# Nanobody design against a four-helix bundle copper-binding protein

The target is a four-helix bundle copper-binding protein from *Cohnella candidum*.

Target sequence: MDDAALQNCIRECMQCVQACNRCYYSCLNEEDPGMMKDCIRLDRECASICFYAADALSRGTPFSASIAELCAQICDACGEECARHEHEHCKRCAEVCRSCAEACRRIAAPAA

Starting nanobody, numbered sequentially along the chain: EVQLVESGGGLVQPGGSLRLSCAASGSILSAYYKAWYRQAPGKGRELVAGIHSDGFKIYADSVKGRFTISRDNAKNTLYLQMNSLRPEDTAVYYCAFFLYDGRRIEILHYWGQGTLVTVSS

This is the structural model for those sequences.
Amino acid sequence: MDDAALQNCIRECMQCVQACNRCYYSCLNEEDPGMMKDCIRLDRECASICFYAADALSRGTPFSASIAELCAQICDACGEECARHEHEHCKRCAEVCRSCAEACRRIAAPAA
Amino acid sequence: EVQLVESGGGLVQPGGSLRLSCAASGSILSAYYKAWYRQAPGKGRELVAGIHSDGFKIYADSVKGRFTISRDNAKNTLYLQMNSLRPEDTAVYYCAFFLYDGRRIEILHYWGQGTLVTVSS
């Protein structure tokens, strides 16, 4: 595995944790949080998996390909859901999630 | 039901070119990401190139400058132009379409059956 790709993935995951948690907080403060419930749920999922991925990848987990695959899928879902909304925090979260998912795909080994 | 069918693989000499096509049938107009993956014997499946719905393209470092991903949305077709082929590009190439179902909060993955590319002198 390319060490540069691994280090970049770790970095992207940490940035994604921050962006998703910021988006989570901002969604809860919207005038109609009910419209934001899927973003809120997915922000929590994405921040959690990205935090775990950054931790596990940093310590040389033997499960890097599987963790990265799941992380990419969750980042995709979070990014696509956030992209449905015009709020600035949603747009930023979607951008960071796309970048993180791409970094994860470079490490991931999806099953057929 | 969505089906993806790859074509265009074959045997080619080093330095040669091939163009892969992935024809999609069914209702898949909402894919947010389309990509080519490859799997060499005894190895895991790896990303080759991807294209997002807004046109942003992504390439693996090993193929950058040699391969070009493109699409024709009117024909529901994804392409991979492969130039300056090397023996290490030998693999089964798969196309994949990624969809997000916001009602089910679900990522749906559709894969073709693959097309073999062999680069050998």

All structures and binding outcomes here are computed predictions, with no experimental measurement behind them.

## The CDR loops and the target's charged helices

Step 1 makes F56E and Y100R in the binder. Phe56 in CDR2 grazes target Arg98, while Tyr100 in CDR3 lies against target Ala77, Glu80 and Glu81 and hydrogen-bonds to Glu81. The pair sharply weakens predicted binding, and no reliable pose emerges. Both new charges complement their neighbors, so charge matching apparently cannot replace the aromatic rings.

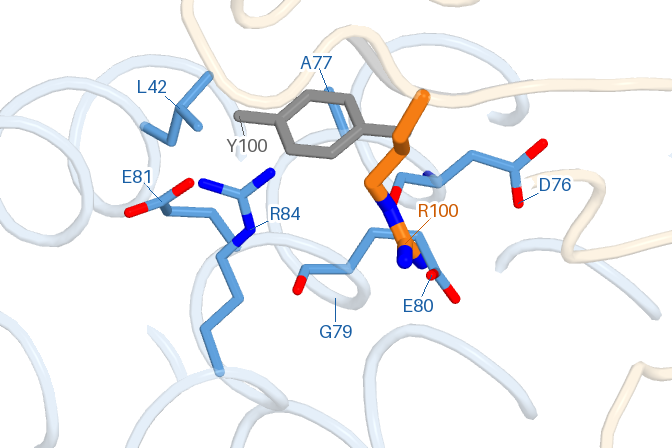
Y100R near target Ala77, Glu80 and Glu81, with the old side chain gray, the new one orange and target residues blue. In every panel, a dashed line is a polar contact in that particular model; the text follows the consensus of the predictions, so the two can differ.

Step 2 combines Y33R, I58H and I105R, whose original residues rest on target Arg105, Glu102, and Asp38 and Leu42, respectively. Under this variant, the predicted interaction is strongly disfavored, with no settled pose. Binder Arg33 may repel target Arg105, and both isoleucines give up nonpolar surface.

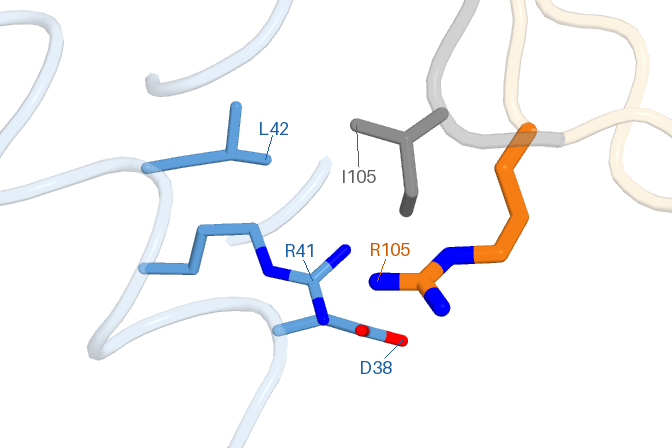
I105R near target Asp38, Arg41 and Leu42.

Step 3 pairs Y33R with Y59L. Binder Tyr33 meets target Arg105, and Tyr59 hydrogen-bonds through its backbone to target Arg106. The pair is a large predicted loss and yields no dependable complex. Leucine could keep a backbone bond, making repulsion at position 33 the likelier cause.

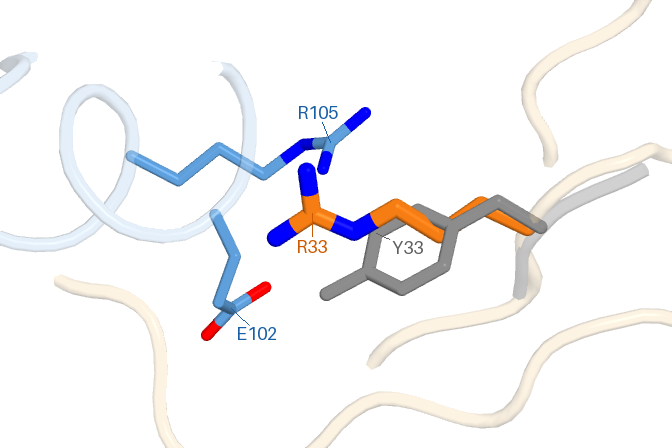
Y33R near target Glu102 and Arg105.

Step 4 makes F98Y, I105L and H109Q in CDR3. Phe98 has no lasting contact, Ile105 lies on target Asp38 and Leu42, and His109 on target Gln73. As modeled, the set enhances binding and becomes the best design so far. Tyr98 brushes target Asp76 and Arg105, Leu105 keeps its predecessor's partners, Gln109 hydrogen-bonds to target Glu69, and binder Ile107 now reaches Gln73. Glutamine's amide suits a carboxylate and may contribute, though no mutation is isolated.

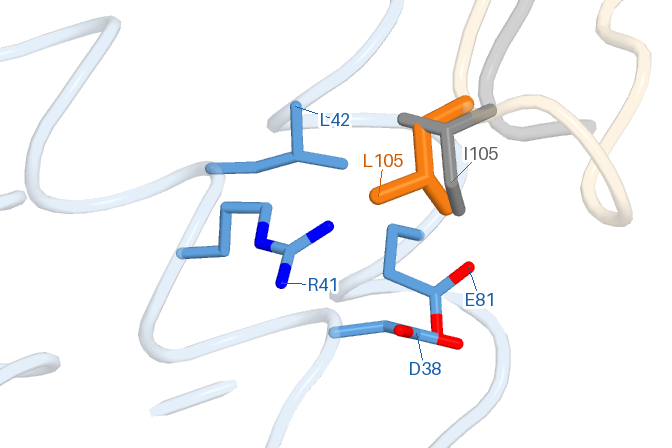
I105L near target Asp38, Arg41 and Leu42.

Step 5 introduces F56Y, Y98L and G102A. The old residues only skim the target: Phe56 at Arg98 and Glu102, Tyr98 at Asp76 and Arg105, and Gly102 at Asp38 and Arg84. The mutations greatly weaken predicted binding, leaving the pose unresolved. Such light contacts do not explain this; CDR3 may depend on the ring at 98 or on glycine's flexibility.

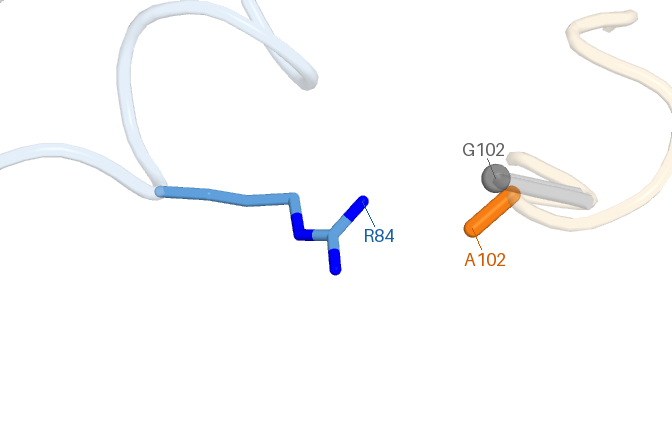
G102A near target Arg84.

Step 6 tests Y32F, F56L and I107M. Tyr32 in CDR1 hydrogen-bonds to target Asp76 and lies against it and Glu80. Phe56 skims target Arg98 and Glu102, and Ile107 covers target Gln73, Asp76 and Ala77. The predicted interaction is heavily disfavored, without a credible pose. Phenylalanine lacks the hydroxyl that can bond to Asp76, and flexible methionine may fit less snugly than isoleucine.

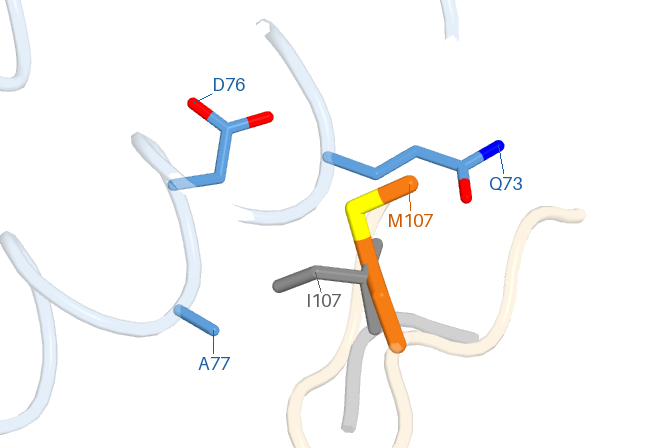
I107M near target Gln73, Asp76 and Ala77.

## CDR3 and the acidic patch

Step 7 makes Y32R, Y100L and L105I. Binder Tyr32 and Tyr100 hydrogen-bond to target Asp76 and Glu81, respectively, and Leu105 meets target Asp38 and Leu42. This is a major loss for predicted binding, with no clear placement. Ile105 is tolerated in the starting design, which points to the missing tyrosines.

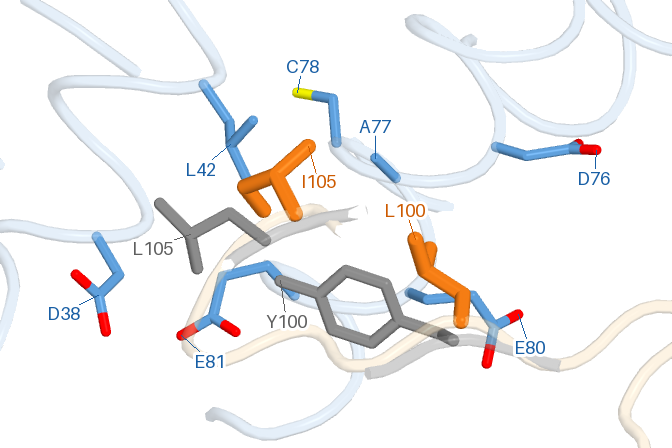
Y100L and L105I near target Asp38, Leu42, Ala77, Glu80 and Glu81.

Step 8 removes hydroxyls with Y59F, Y98F and Y100F. Tyr59 makes its backbone bond to target Arg106, Tyr98 brushes target Asp76 and Arg105, and Tyr100 bonds to target Glu81. The modeled variant appears to impair binding severely, and its pose is uncertain. Since Phe98 is a reversion and Phe59 retains its backbone, losing the Glu81 bond is the most plausible cause.

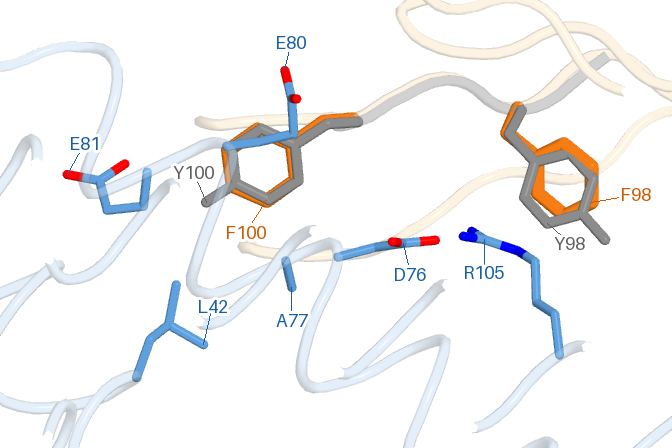
Y100F and Y98F near target Asp76, Glu80, Glu81 and Arg105.

Step 9 combines Y98F, Y100I and L105V. Tyr98 lightly meets target Asp76 and Arg105, Tyr100 spans target Ala77, Glu80 and Glu81, and Leu105 covers target Asp38 and Leu42. Together they weaken predicted binding drastically, and no firm pose results. Isoleucine offers neither ring nor hydroxyl, and valine may be too short to reach Leu42.

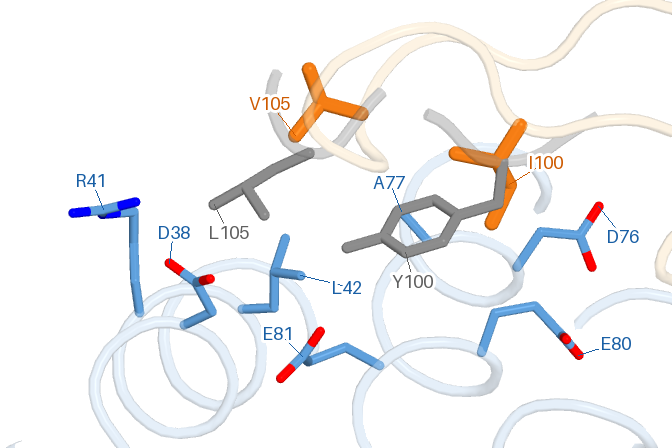
Y100I and L105V near target Asp38, Leu42, Ala77, Glu80 and Glu81.

## Contacts on either side of CDR2

Step 10 makes A31I and I58F. Ala31 in CDR1 has no persistent contact, and Ile58 in CDR2 rests on target Glu102. Under this variant, the predicted interaction is favored, and both mutations are carried forward. Phe58 lies across target Glu102 and Arg106, perhaps because a broad ring covers these long side chains better. Ile31 still makes no steady contact, although an indirect contribution remains possible.

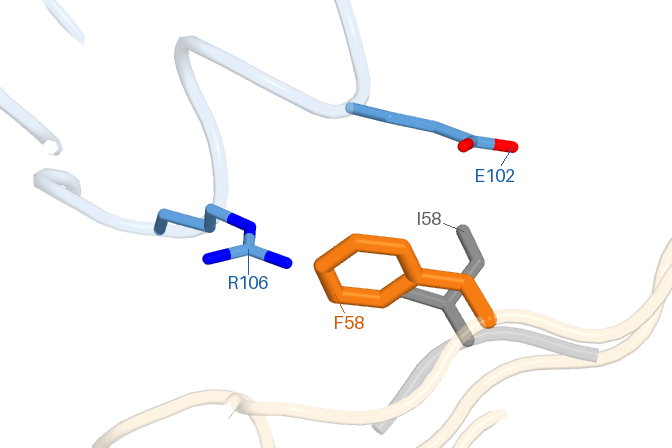
I58F near target Glu102 and Arg106.

Step 11 introduces Y100D, L105M and I107K. Tyr100 lies on target Ala77, Glu80 and Glu81, Leu105 on target Asp38 and Leu42, and Ile107 on target Gln73, Asp76 and Ala77. The set is a large predicted loss. The binder adopts a different pose, with Asp100 against target Arg84, Met105 disengaged and Lys107 grazing target Arg84 and Glu86. The target's glutamates probably repel aspartate from the original site.

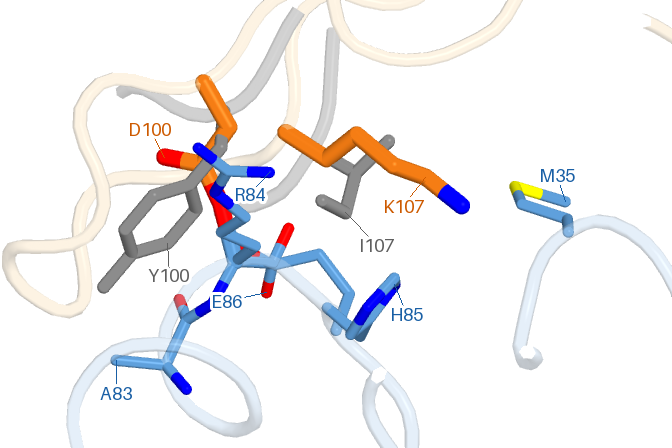
Y100D and I107K near target Ala83, Arg84 and Glu86.

Step 12 tests I28T, H52Y and D54Y. Ile28 has no regular partner, His52 leans on target Arg98, and Asp54 forms a salt bridge with that arginine. In the model, binding appears badly impaired, with no trustworthy pose. Losing the salt bridge is a likely reason, though two new tyrosines might also crowd CDR2.

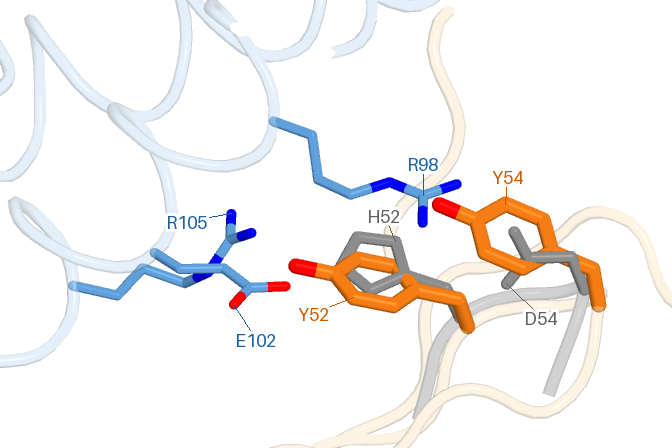
H52Y and D54Y near target Arg98, Glu102 and Arg105.

Step 13 makes D54E, Y100K and L105I. Asp54 pairs with target Arg98, Tyr100 bonds to target Glu81, and Leu105 meets target Asp38 and Leu42. The mutations weaken predicted binding substantially. In an altered pose, Glu54 pairs with target Lys37 and Arg41, and Lys100 with target Asp38 and Glu81, close to the like-charged Arg84. Ile105 moves to target Glu80, Ala83 and Arg84, bonding to the last through the backbone. The new salt bridges apparently fail to compensate for the original fit.

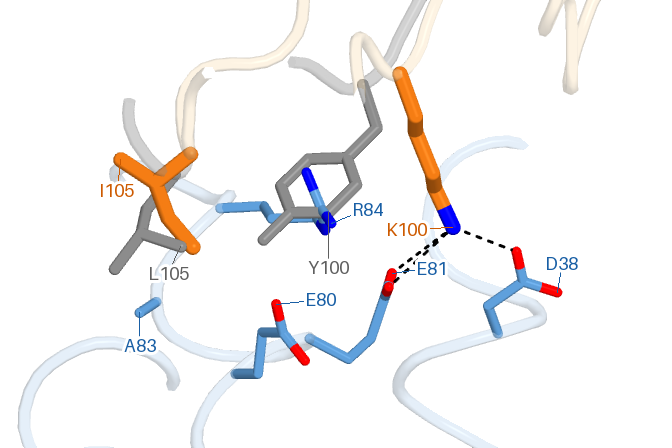
Y100K and L105I near target Asp38, Glu80, Glu81 and Arg84.

## CDR1, CDR2 and the target arginines

Step 14 combines Y32R, D54E and Y59F. Tyr32 bonds to target Asp76, Asp54 pairs with target Arg98, and Tyr59 has no steady contact in the best design so far. The predicted interaction is strongly disfavored, and no pose is well supported. Arginine and glutamate both carry suitable charges, so side-chain shape and length may matter here.

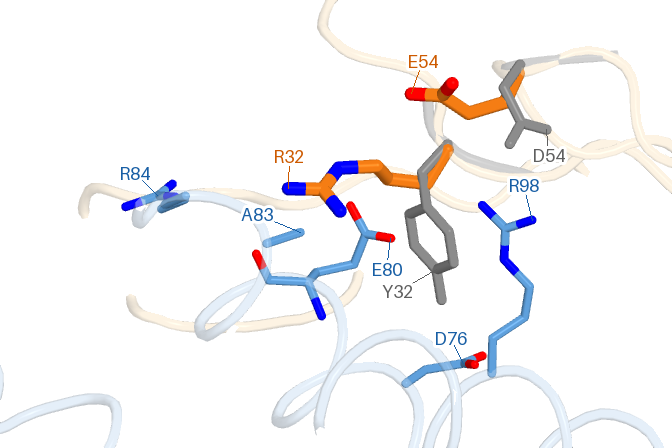
Y32R and D54E near target Asp76, Glu80 and Arg98.

Step 15 pairs H52E with Y59W. His52 rests on target Arg98, while Tyr59 lacks a stable partner. The pair is a heavy predicted loss, with no convincing complex. Glutamate removes a ring and puts negative charge near target Glu102, although the bulky tryptophan could also be responsible.

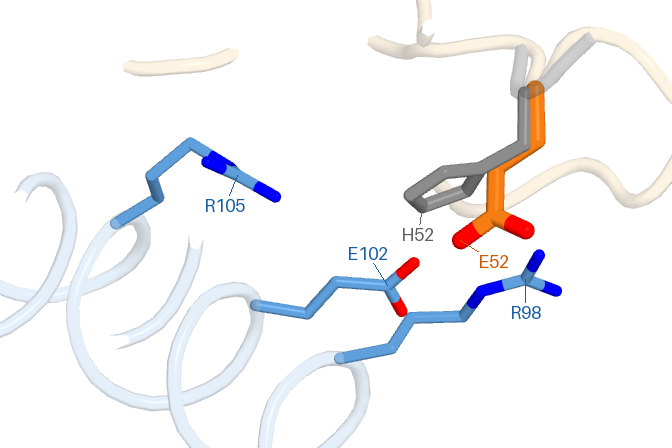
H52E near target Arg98, Glu102 and Arg105.

Step 16 makes Y33L, H52Y and F56S. Tyr33 lies on target Arg105, His52 lies on target Arg98, and Phe56 grazes Arg98. As modeled, the variant enhances binding and becomes the best design so far. Leu33 keeps the Arg105 contact, Ser56 still skims Arg98, and Tyr52 covers target Arg98 and Glu102, hydrogen-bonding to the latter. The gain comes despite binder Phe58 and Asp61 losing target Arg106, and Trp111 losing target Ala112. Unlike in step 12, Tyr52 has Asp54 and smaller neighbors beside it, which may let its new bond pay off.

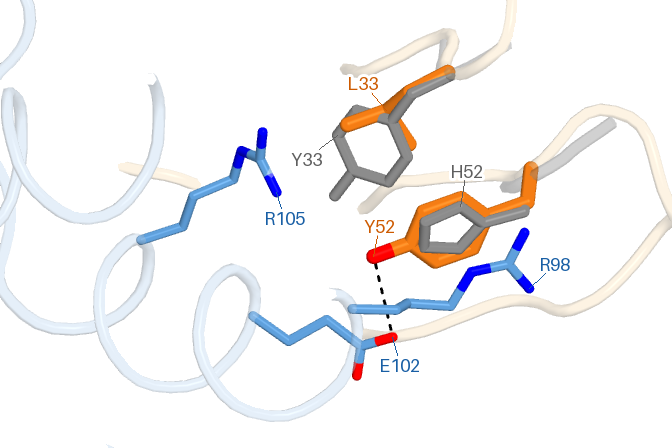
H52Y and Y33L near target Arg98, Glu102 and Arg105.

Step 17 introduces Y52L, L105R and I107Y. Tyr52 engages target Arg98 and Glu102, Leu105 covers target Asp38, Arg41 and Leu42, and Ile107 covers target Gln73, Asp76 and Ala77. The set greatly weakens predicted binding, and the pose is indeterminate. Leu52 cannot supply tyrosine's hydrogen bond, the new arginine may repel target Arg41, and Tyr107 may be too large.

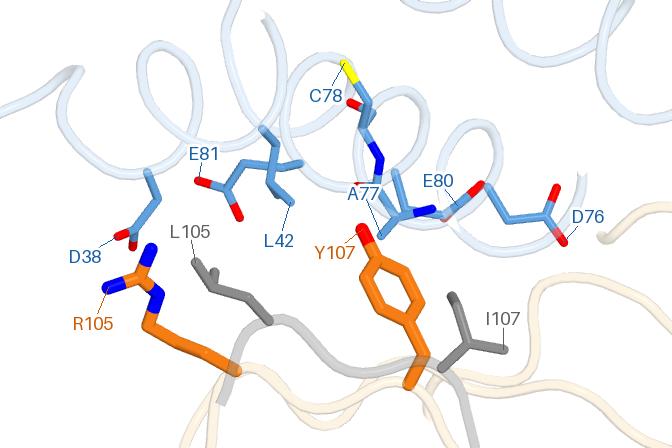
I107Y and L105R near target Asp38, Leu42, Asp76 and Ala77.

Step 18 tests I31S and L33R in CDR1. Ile31 has no lasting contact, and Leu33 rests on target Arg105. The predicted interaction is sharply disfavored, with no reliable pose. As in steps 2 and 3, arginine at 33 would face another positive charge, the probable common cause.

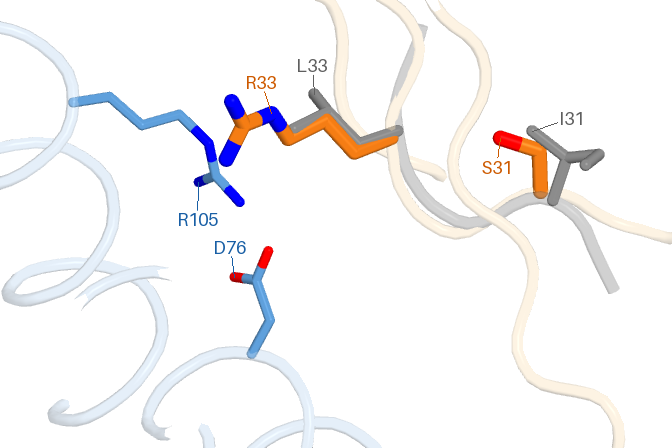
L33R and I31S near target Asp76 and Arg105.

Step 19 makes Y100M and G102W. Tyr100 spans target Ala77, Glu80 and Glu81, and Gly102 brushes target Asp38. The pair is a large loss for predicted binding and gives no settled complex. Methionine lacks the hydroxyl for Glu81, and tryptophan may distort the loop.

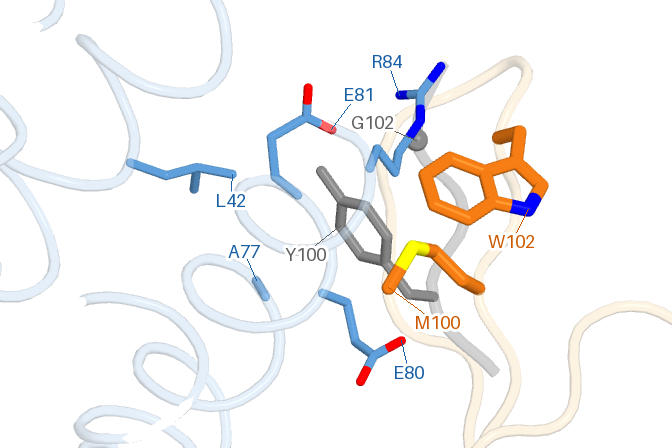
Y100M and G102W near target Leu42, Glu80, Glu81 and Arg84.

## The whole interface

The best design overall comes from step 16 and carries A31I, Y33L, H52Y, F56S, I58F, F98Y, I105L and H109Q. Its interface is confidently modeled, and its predicted binding is far better than that of the starting nanobody.

Final sequence: EVQLVESGGGLVQPGGSLRLSCAASGSILSIYLKAWYRQAPGKGRELVAGIYSDGSKFYADSVKGRFTISRDNAKNTLYLQMNSLRPEDTAVYYCAFYLYDGRRLEILQYWGQGTLVTVSS

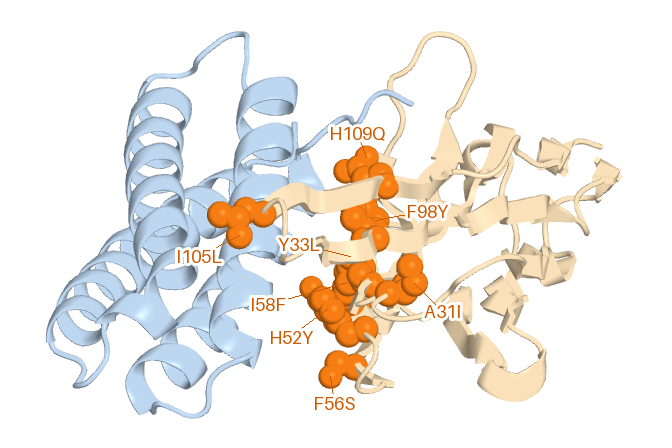
The final complex, with the target pale blue, the binder pale orange and side chains that differ from the start as orange spheres.

The predictions favor neutral hydrogen-bond donors against the target's acidic residues: binder Tyr32 at Asp76, Tyr100 at Glu81, Tyr52 at Glu102 and Gln109 at Glu69. The tyrosines also provide broad packing surfaces, and every variant replacing Tyr100 fares far worse. Binder Asp54 supplies a short acidic partner for target Arg98.

Around these, the models prefer nonpolar side chains: Leu33 on target Arg105, Phe58 on Glu102, Leu105 on Asp38, Arg41 and Leu42, and Ile107 on Gln73, Asp76 and Ala77. The binder's framework adds support, with Leu47 on target Arg105, Tyr37 and Trp111 on Pro110, and Arg45 on Ala112.

The predictions argue against arginine at binder positions 33 and 105, replacing Asp54 or Gly102, and trading interface rings for charges merely because the target is charged. Since every step changes several residues, these preferences are inferred from combinations.